Student: The target is glutathione S-transferase kappa 1 from Clupeocephala: MASSRKVVEFFYDIVSPYSWLAFEVLCRYRHVWNIDLKFKPAYLGGVMHDSGNRPPGMVPNKFHYMTKDLERVSGYFGVPLYPPSNVFEAIFEKGTLNTMRFVTAVAEKEKEGDMLVERVSRELWKRIWSTDQDVTQPASLTEAGLKAGLSANELEEILTLSKSQPIKDKLKSVTQEALD

The starting minibinder is: SARAIADFLQLLLKSGAEARVRGNVSPAELRAIRREARRIFRAFRRTPEGRAVLAQRFTRRQRRIVRSFFALLGPIAVLIGGVSPDAFGANPR

Structure prediction before any mutation:
Amino acid sequence: MASSRKVVEFFYDIVSPYSWLAFEVLCRYRHVWNIDLKFKPAYLGGVMHDSGNRPPGMVPNKFHYMTKDLERVSGYFGVPLYPPSNVFEAIFEKGTLNTMRFVTAVAEKEKEGDMLVERVSRELWKRIWSTDQDVTQPASLTEAGLKAGLSANELEEILTLSKSQPIKDKLKSVTQEALD
Amino acid sequence: SARAIADFLQLLLKSGAEARVRGNVSPAELRAIRREARRIFRAFRRTPEGRAVLAQRFTRRQRRIVRSFFALLGPIAVLIGGVSPDAFGANPR
């Protein structure tokens, strides 16, 4: 069968270490699988709260099990994943709402393709799920953006854009699209 | 391998992330994608790894994630010509 390359949309939230592993698998194999991979930042932590589901990370014993499971699967997939020292704080007290607004602003600023949003997402996952670093504060987002190859001027614009109502609405829209 | 398929599906289920096939496809292409997805799903659920994963109780969101995942596997098998899902684990780095 001779058909065009299929577009695959990946809906994700930086809050989840499992989504990072899935992200890296998709990125590694997209050319072998001949897919056009598009990144769709969503606020999936908020979806968990709205659905009434209890997040598995709310129970201390669940954190320990999650850490052991992550060690196994990250080793299998070859991703240097090391949970933060305070997983509960990272997921439930800080969360990733403004993180995902920032990622959405990167995606909206990028004129062609998803190269910048891919790089920024990877740097943010590395911060929270490899090096125990913040992903919520403007300085932290700037540092991740610089490592992803954005300029300081671009990041100033992106930070401002991320606080705008259109970007907040876009994140809600993409999140609702994931639910549909 | 069935293990690689099961491990990847579990990443999506645990994160709530989704890989969704989109784009302009003809009705004939869509039917072919769905047919291959069902074929691969039936084969997967007969494996021990597939039985273990699919025995879980799924939320509505998780059922969508499963459907999207197997819809992805269909085009991969058809378009790549012999590259099996086992390739997931062949080069984990």

All structures and outcomes here are a model's predictions, plausible but never measured.

What does the binder's Ala19→Pro/Arg22→Ala/Leu72→Phe do in the first trial?

Tutor: It is predicted to be tolerated, with no real change, so the starting design remains the current lead. On the binder's strand, Pro19 grazes the target as alanine does. Ala22 gives up arginine's salt bridges to target Glu9 and Glu177 but keeps the backbone hydrogen bond to Val7. In helix 4, the larger Phe72 settles against target Val8, Leu26 and Trp33. These effects may offset each other, or each may be small.

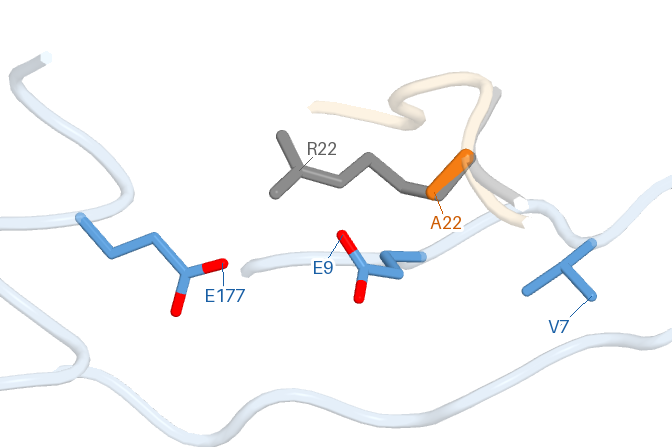
Arg22→Ala is shown with the old side chain in gray, the new one in orange, and target Val7, Glu9 and Glu177 in blue. Throughout, dashed lines are the polar contacts of just the one model drawn; a bond that most other predictions lack is treated as absent in the text.

Student: What about Glu18→Tyr, on the same strand?

Tutor: It comes out far behind in the prediction. The backbone still pairs with target Phe11, and the ring now lies against Phe11 and Ala178. Meanwhile, binder Arg61 loses its packing with target Ala178, and binder Arg20 trades hydrogen bonds to the backbone of target Glu177 and Ala178 for a salt bridge with Glu9, close to the like-charged Lys40. The bulky ring may crowd this corner.

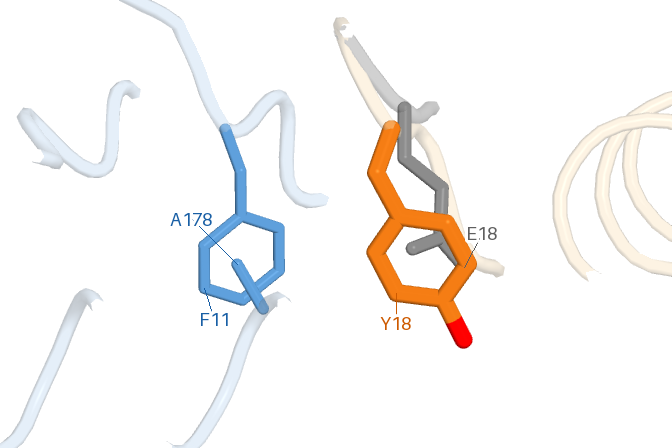
Glu18→Tyr is shown beside target Phe11 and Ala178.

Student: And Arg20→Pro, a little further along?

Tutor: That is a large predicted loss, and the binder can no longer be placed reliably. Arg20 pairs its backbone with target Glu9, rests on Phe11 and hydrogen-bonds to the backbone of Glu177 and Ala178. Proline lacks both the amide hydrogen used in strand pairing and the long side chain, so it probably undermines both roles.

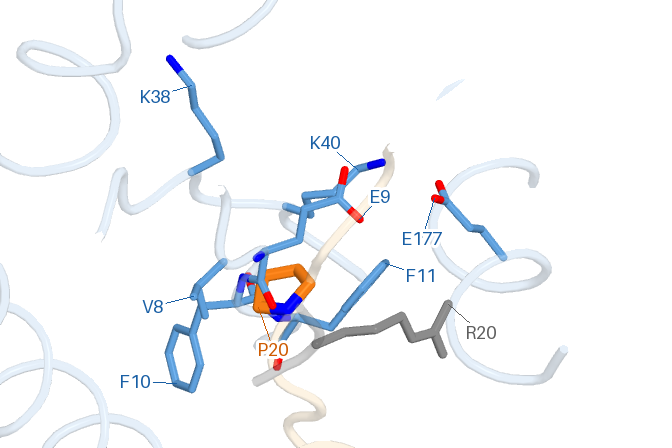
Arg20→Pro is laid onto the earlier design's pose, near target Glu9, Phe11 and Glu177.

Student: How does Ile80→Thr in helix 4 fare?

Tutor: It is predicted to boost binding, and the variant becomes the current lead. Ile80 leans on target Trp33, whereas the smaller, more polar threonine has no lasting contact with the target. Elsewhere, binder Pro92 gains packing against target Arg28 and Tyr29. Perhaps the binder's tail settles more easily, but the contacts at position 80 do not explain the gain.

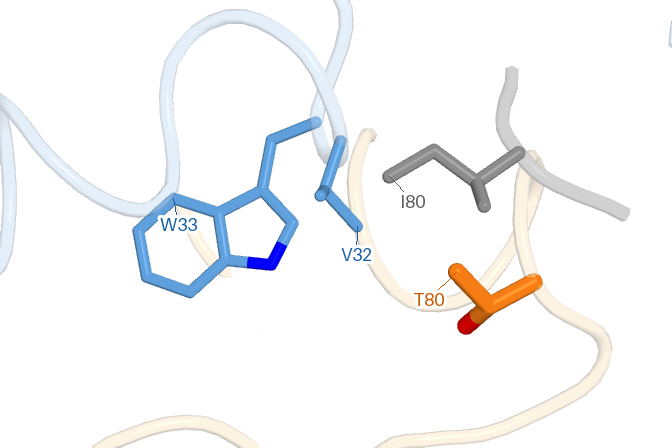
Ile80→Thr appears with target Val32 and Trp33.

Student: With Thr80 carried forward, what happens with Phe8→Arg in helix 1?

Tutor: It is predicted to be severely damaging, and no dependable bound arrangement emerges. Phe8 covers Ala22, Val25 and Leu26 on a target helix. That nonpolar patch has little to offer a charged group, so burying arginine there is probably costly.

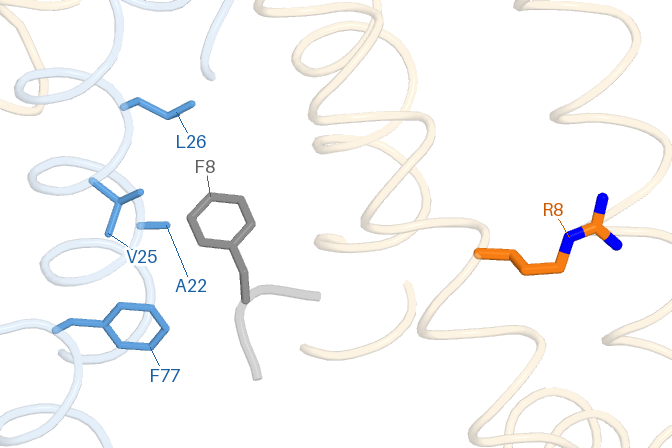
Phe8→Arg is superimposed on the earlier design's pose, with target Ala22, Val25, Leu26 and Phe77.

Student: Back on the binder's strand, what does Val21→Thr do?

Tutor: It is computed to be strongly unfavorable. Both side chains only skim target Val7 and Val8, and threonine loses a faint touch with Lys6, while binder Ala4 gains packing with target Tyr76. Those shifts do not account for the result. Valine may support the binder's own fold, where a hydroxyl could be unwelcome, but that is conjecture.

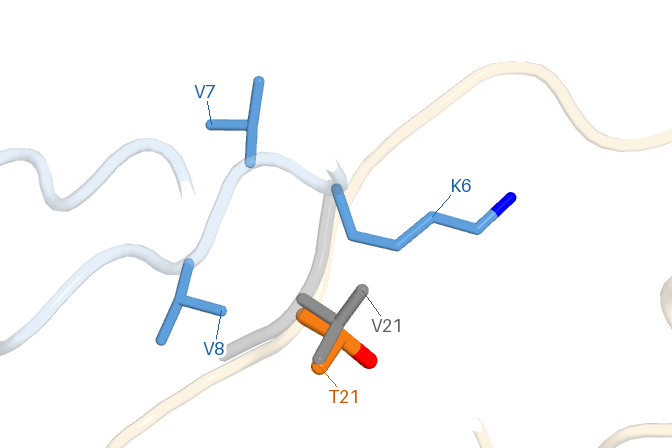
Val21→Thr is drawn alongside target Lys6, Val7 and Val8.

Student: What about Phe8→Leu?

Tutor: It is predicted to diminish binding sharply. Leucine still meets target Ala22 and Val25 but no longer packs against Leu26, and binder Ala87 loses its backbone hydrogen bond to target Tyr29. Together with the arginine trial, this suggests that the patch needs the breadth of the ring as well as its hydrophobicity.

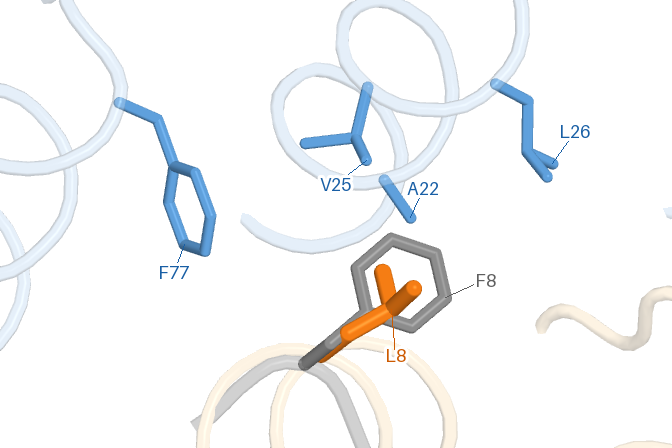
Phe8→Leu is shown with target Ala22, Val25, Leu26 and Phe77.

Student: How does Arg61→Trp in helix 4 compare with the current lead?

Tutor: It comes out behind in the prediction. Arginine rests against target Ala178 and hydrogen-bonds to its backbone. Tryptophan instead lies against target Leu44, Val47, Met48 and Leu179. The new hydrophobic contact apparently fails to repay the loss of that polar attachment.

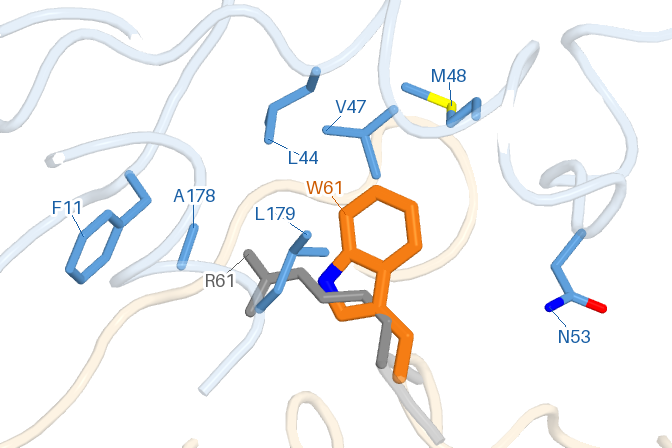
Arg61→Trp is shown among target residues including Leu44, Val47, Met48, Ala178 and Leu179.

Student: And Ile76→Phe, in the same helix?

Tutor: The result is a large predicted loss. Isoleucine sits against target Trp33, and phenylalanine keeps that contact while reaching Ile35. Other contacts shift too: binder Pro92 leaves target Arg28, while binder Ala4 and Arg64 engage target Tyr76 and Leu179, respectively. The rigid ring may alter how the binder sits, though the contacts alone do not explain so large a drop.

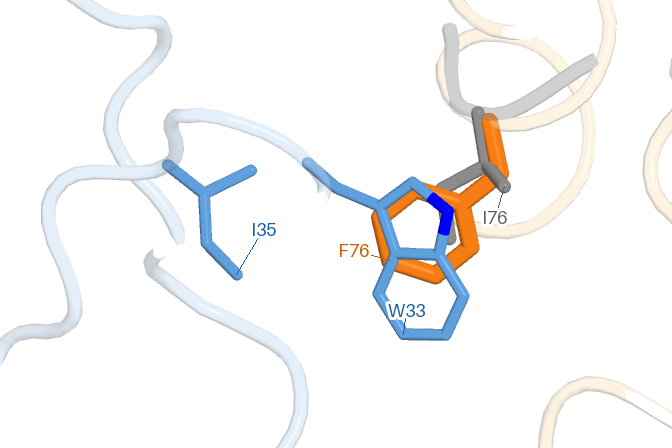
Ile76→Phe appears beside target Trp33 and Ile35.

Student: What comes of Ala4→Pro/Arg22→Ala/Ala90→Pro?

Tutor: This combination is predicted to be advantageous, and all three mutations enter the current lead. In the binder's tail, Ala90 hardly reaches the target, but Pro90 nestles against target Tyr76 and Phe77 and makes a backbone hydrogen bond to Arg28. Binder Phe88 also takes over from Ala87 in bonding to target Tyr29. Pro4 in helix 1 only brushes target Tyr76, like alanine, and Ala22 again sheds the salt bridges while keeping the strand paired. A stiffer, better seated tail is a plausible cause, but no single mutation can be credited.

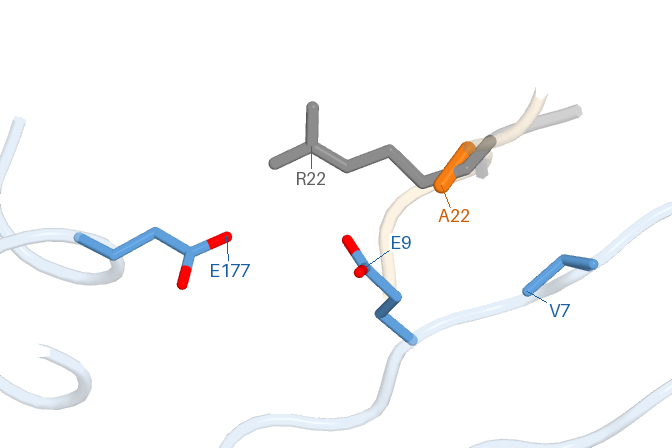
Arg22→Ala is drawn with target Val7, Glu9 and Glu177.

Student: On that design, what does Leu79→Phe in helix 4 do?

Tutor: It comes out about level in the prediction, so Leu79 stays. Leucine makes only glancing contact with target Trp33, and phenylalanine with target Ser4, while binder Pro92 loses its packing with target Val32. The ring seems to find little to hold at this edge of the interface.

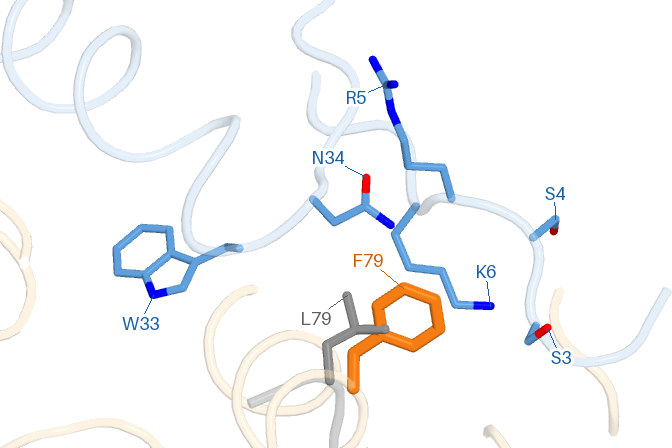
Leu79→Phe is shown near target Ser4, Lys6, Trp33 and their neighbors.

Student: What about Ala19→Trp, on the strand?

Tutor: It falls far behind in the prediction. Alanine lightly touches target Val8, Glu9, Phe10 and Leu26, whereas tryptophan presses on Val8 and Leu26. Binder Glu29 loses its salt bridge with target Lys6, and binder Arg3 its packing with target Tyr76. The indole is probably too big for this space beside the paired strands.

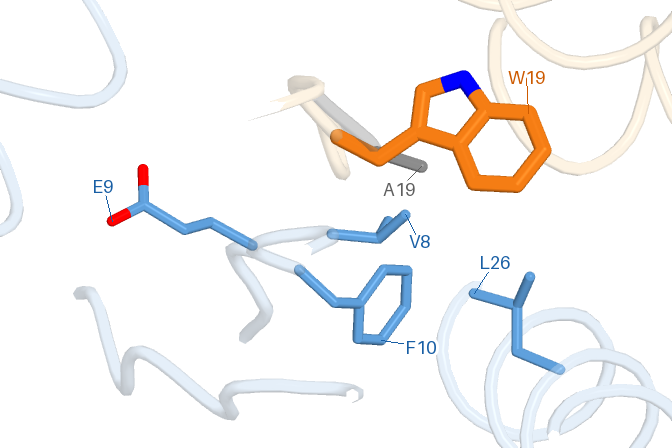
Ala19→Trp appears with target Val8, Glu9, Phe10 and Leu26.

Student: How does Glu18→Leu/Phe88→Met/Pro92→Trp turn out?

Tutor: It is computed to be roughly neutral and is not carried forward. In the tail, Met88 keeps target Trp33 but loses Val25 and the hydrogen bond to Tyr29, while Trp92 keeps target Arg28 but loses Tyr29 and Val32. Leu18 retains the backbone pairing with target Phe11 and adds packing there.

Binder Arg20 gives up its bonds to target Glu177 and Ala178 here too, so that shift alone is unlikely to explain the Glu18→Tyr result. Tyrosine's reach to target Ala178 may matter more, although the tail mutations blur the comparison.

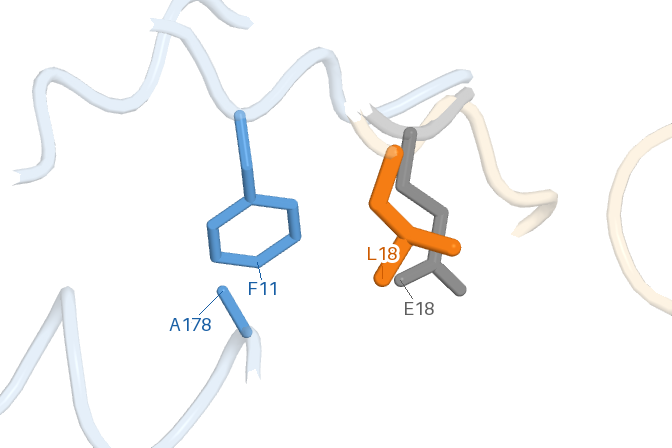
Glu18→Leu is drawn beside target Phe11 and Ala178.

Student: And Ala19→Val?

Tutor: Valine is predicted to be tolerated, without a gain, so the current lead keeps alanine. The light touch on target Leu26 becomes real packing, and binder Leu11 and Arg20 gain packing with target Tyr18 and Ala178, respectively. Set beside proline and tryptophan, this suggests a site with room for compact side chains.

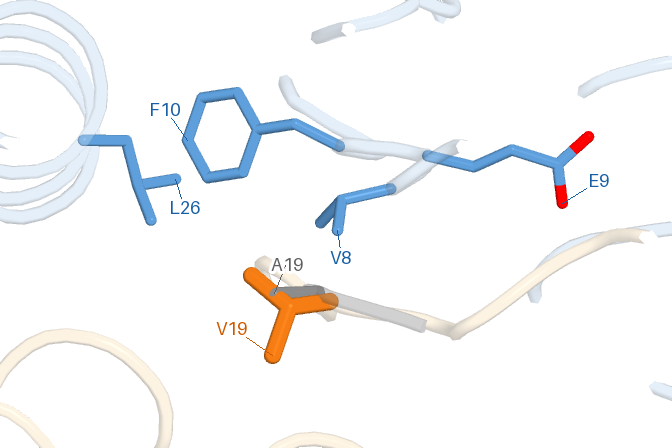
Ala19→Val is shown with target Val8, Glu9, Phe10 and Leu26.

Student: What does Pro75→Leu do in helix 4?

Tutor: It brings a predicted gain and joins the current lead. Proline scarcely meets target Lys6, while leucine packs against it, presumably along the nonpolar stem of the lysine. Nearby, binder Gly23 gains backbone pairing with target Val7, and binder Asn24 forms hydrogen bonds to target Arg5 and Lys6. Leucine also suits a helix better than proline, so it may steady helix 4 while helping the strand pairing extend.

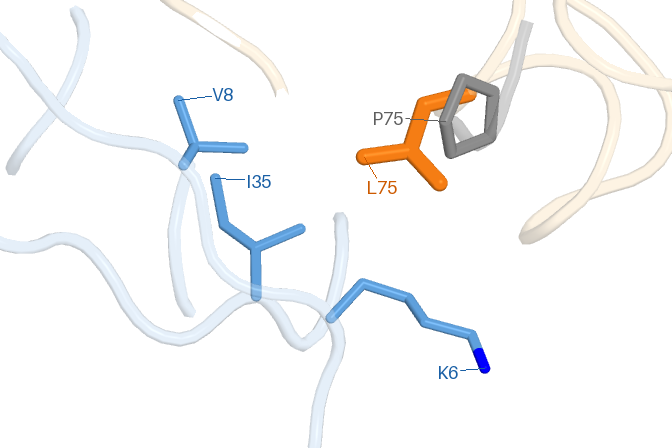
Pro75→Leu appears beside target Lys6, Val8 and Ile35.

Student: Which design is best overall?

Tutor: The one carrying Ala4→Pro/Arg22→Ala/Pro75→Leu/Ile80→Thr/Ala90→Pro. It comes out far ahead of the start in the prediction, with a confidently modelled interface. Its sequence is: SARPIADFLQLLLKSGAEARVAGNVSPAELRAIRREARRIFRAFRRTPEGRAVLAQRFTRRQRRIVRSFFALLGLIAVLTGGVSPDAFGPNPR

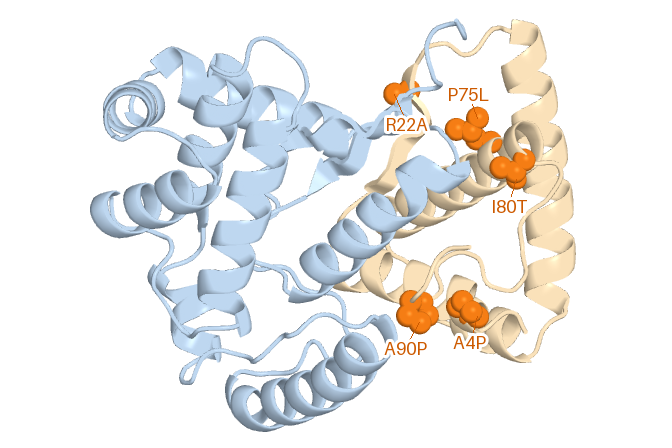
The whole final complex has the target in pale blue and the binder in pale orange, with side chains that differ from the start as orange spheres.

Student: So what does this target want from a binder?

Tutor: The predictions favor a strand whose backbone, at binder positions 18, 20, 22 and 23, pairs with target Phe11, Glu9 and Val7. Along it, they prefer a compact residue at 19, arginine at 20 and valine at 21, while the salt bridges from 22 appear dispensable.

In helix 1, they favor Phe8 over target Ala22, Val25 and Leu26. Binder Leu11 adds nonpolar packing and Lys14 a salt bridge to target Asp69, though neither is varied here. In helix 4, they favor Arg61 at the backbone of target Ala178, Leu75 against target Lys6, Ile76 against target Trp33, and threonine over isoleucine at 80. The best design also lays its tail, through Phe88, Pro90 and Pro92, across the target surface around Arg28, Tyr29 and Phe77.

On the binder, the predictions argue against arginine or leucine at 8, proline at 20, threonine at 21, and the bulky aromatics tried at 18, 19, 61 and 76. Each of those rings finds new contacts, yet each is predicted to diminish binding.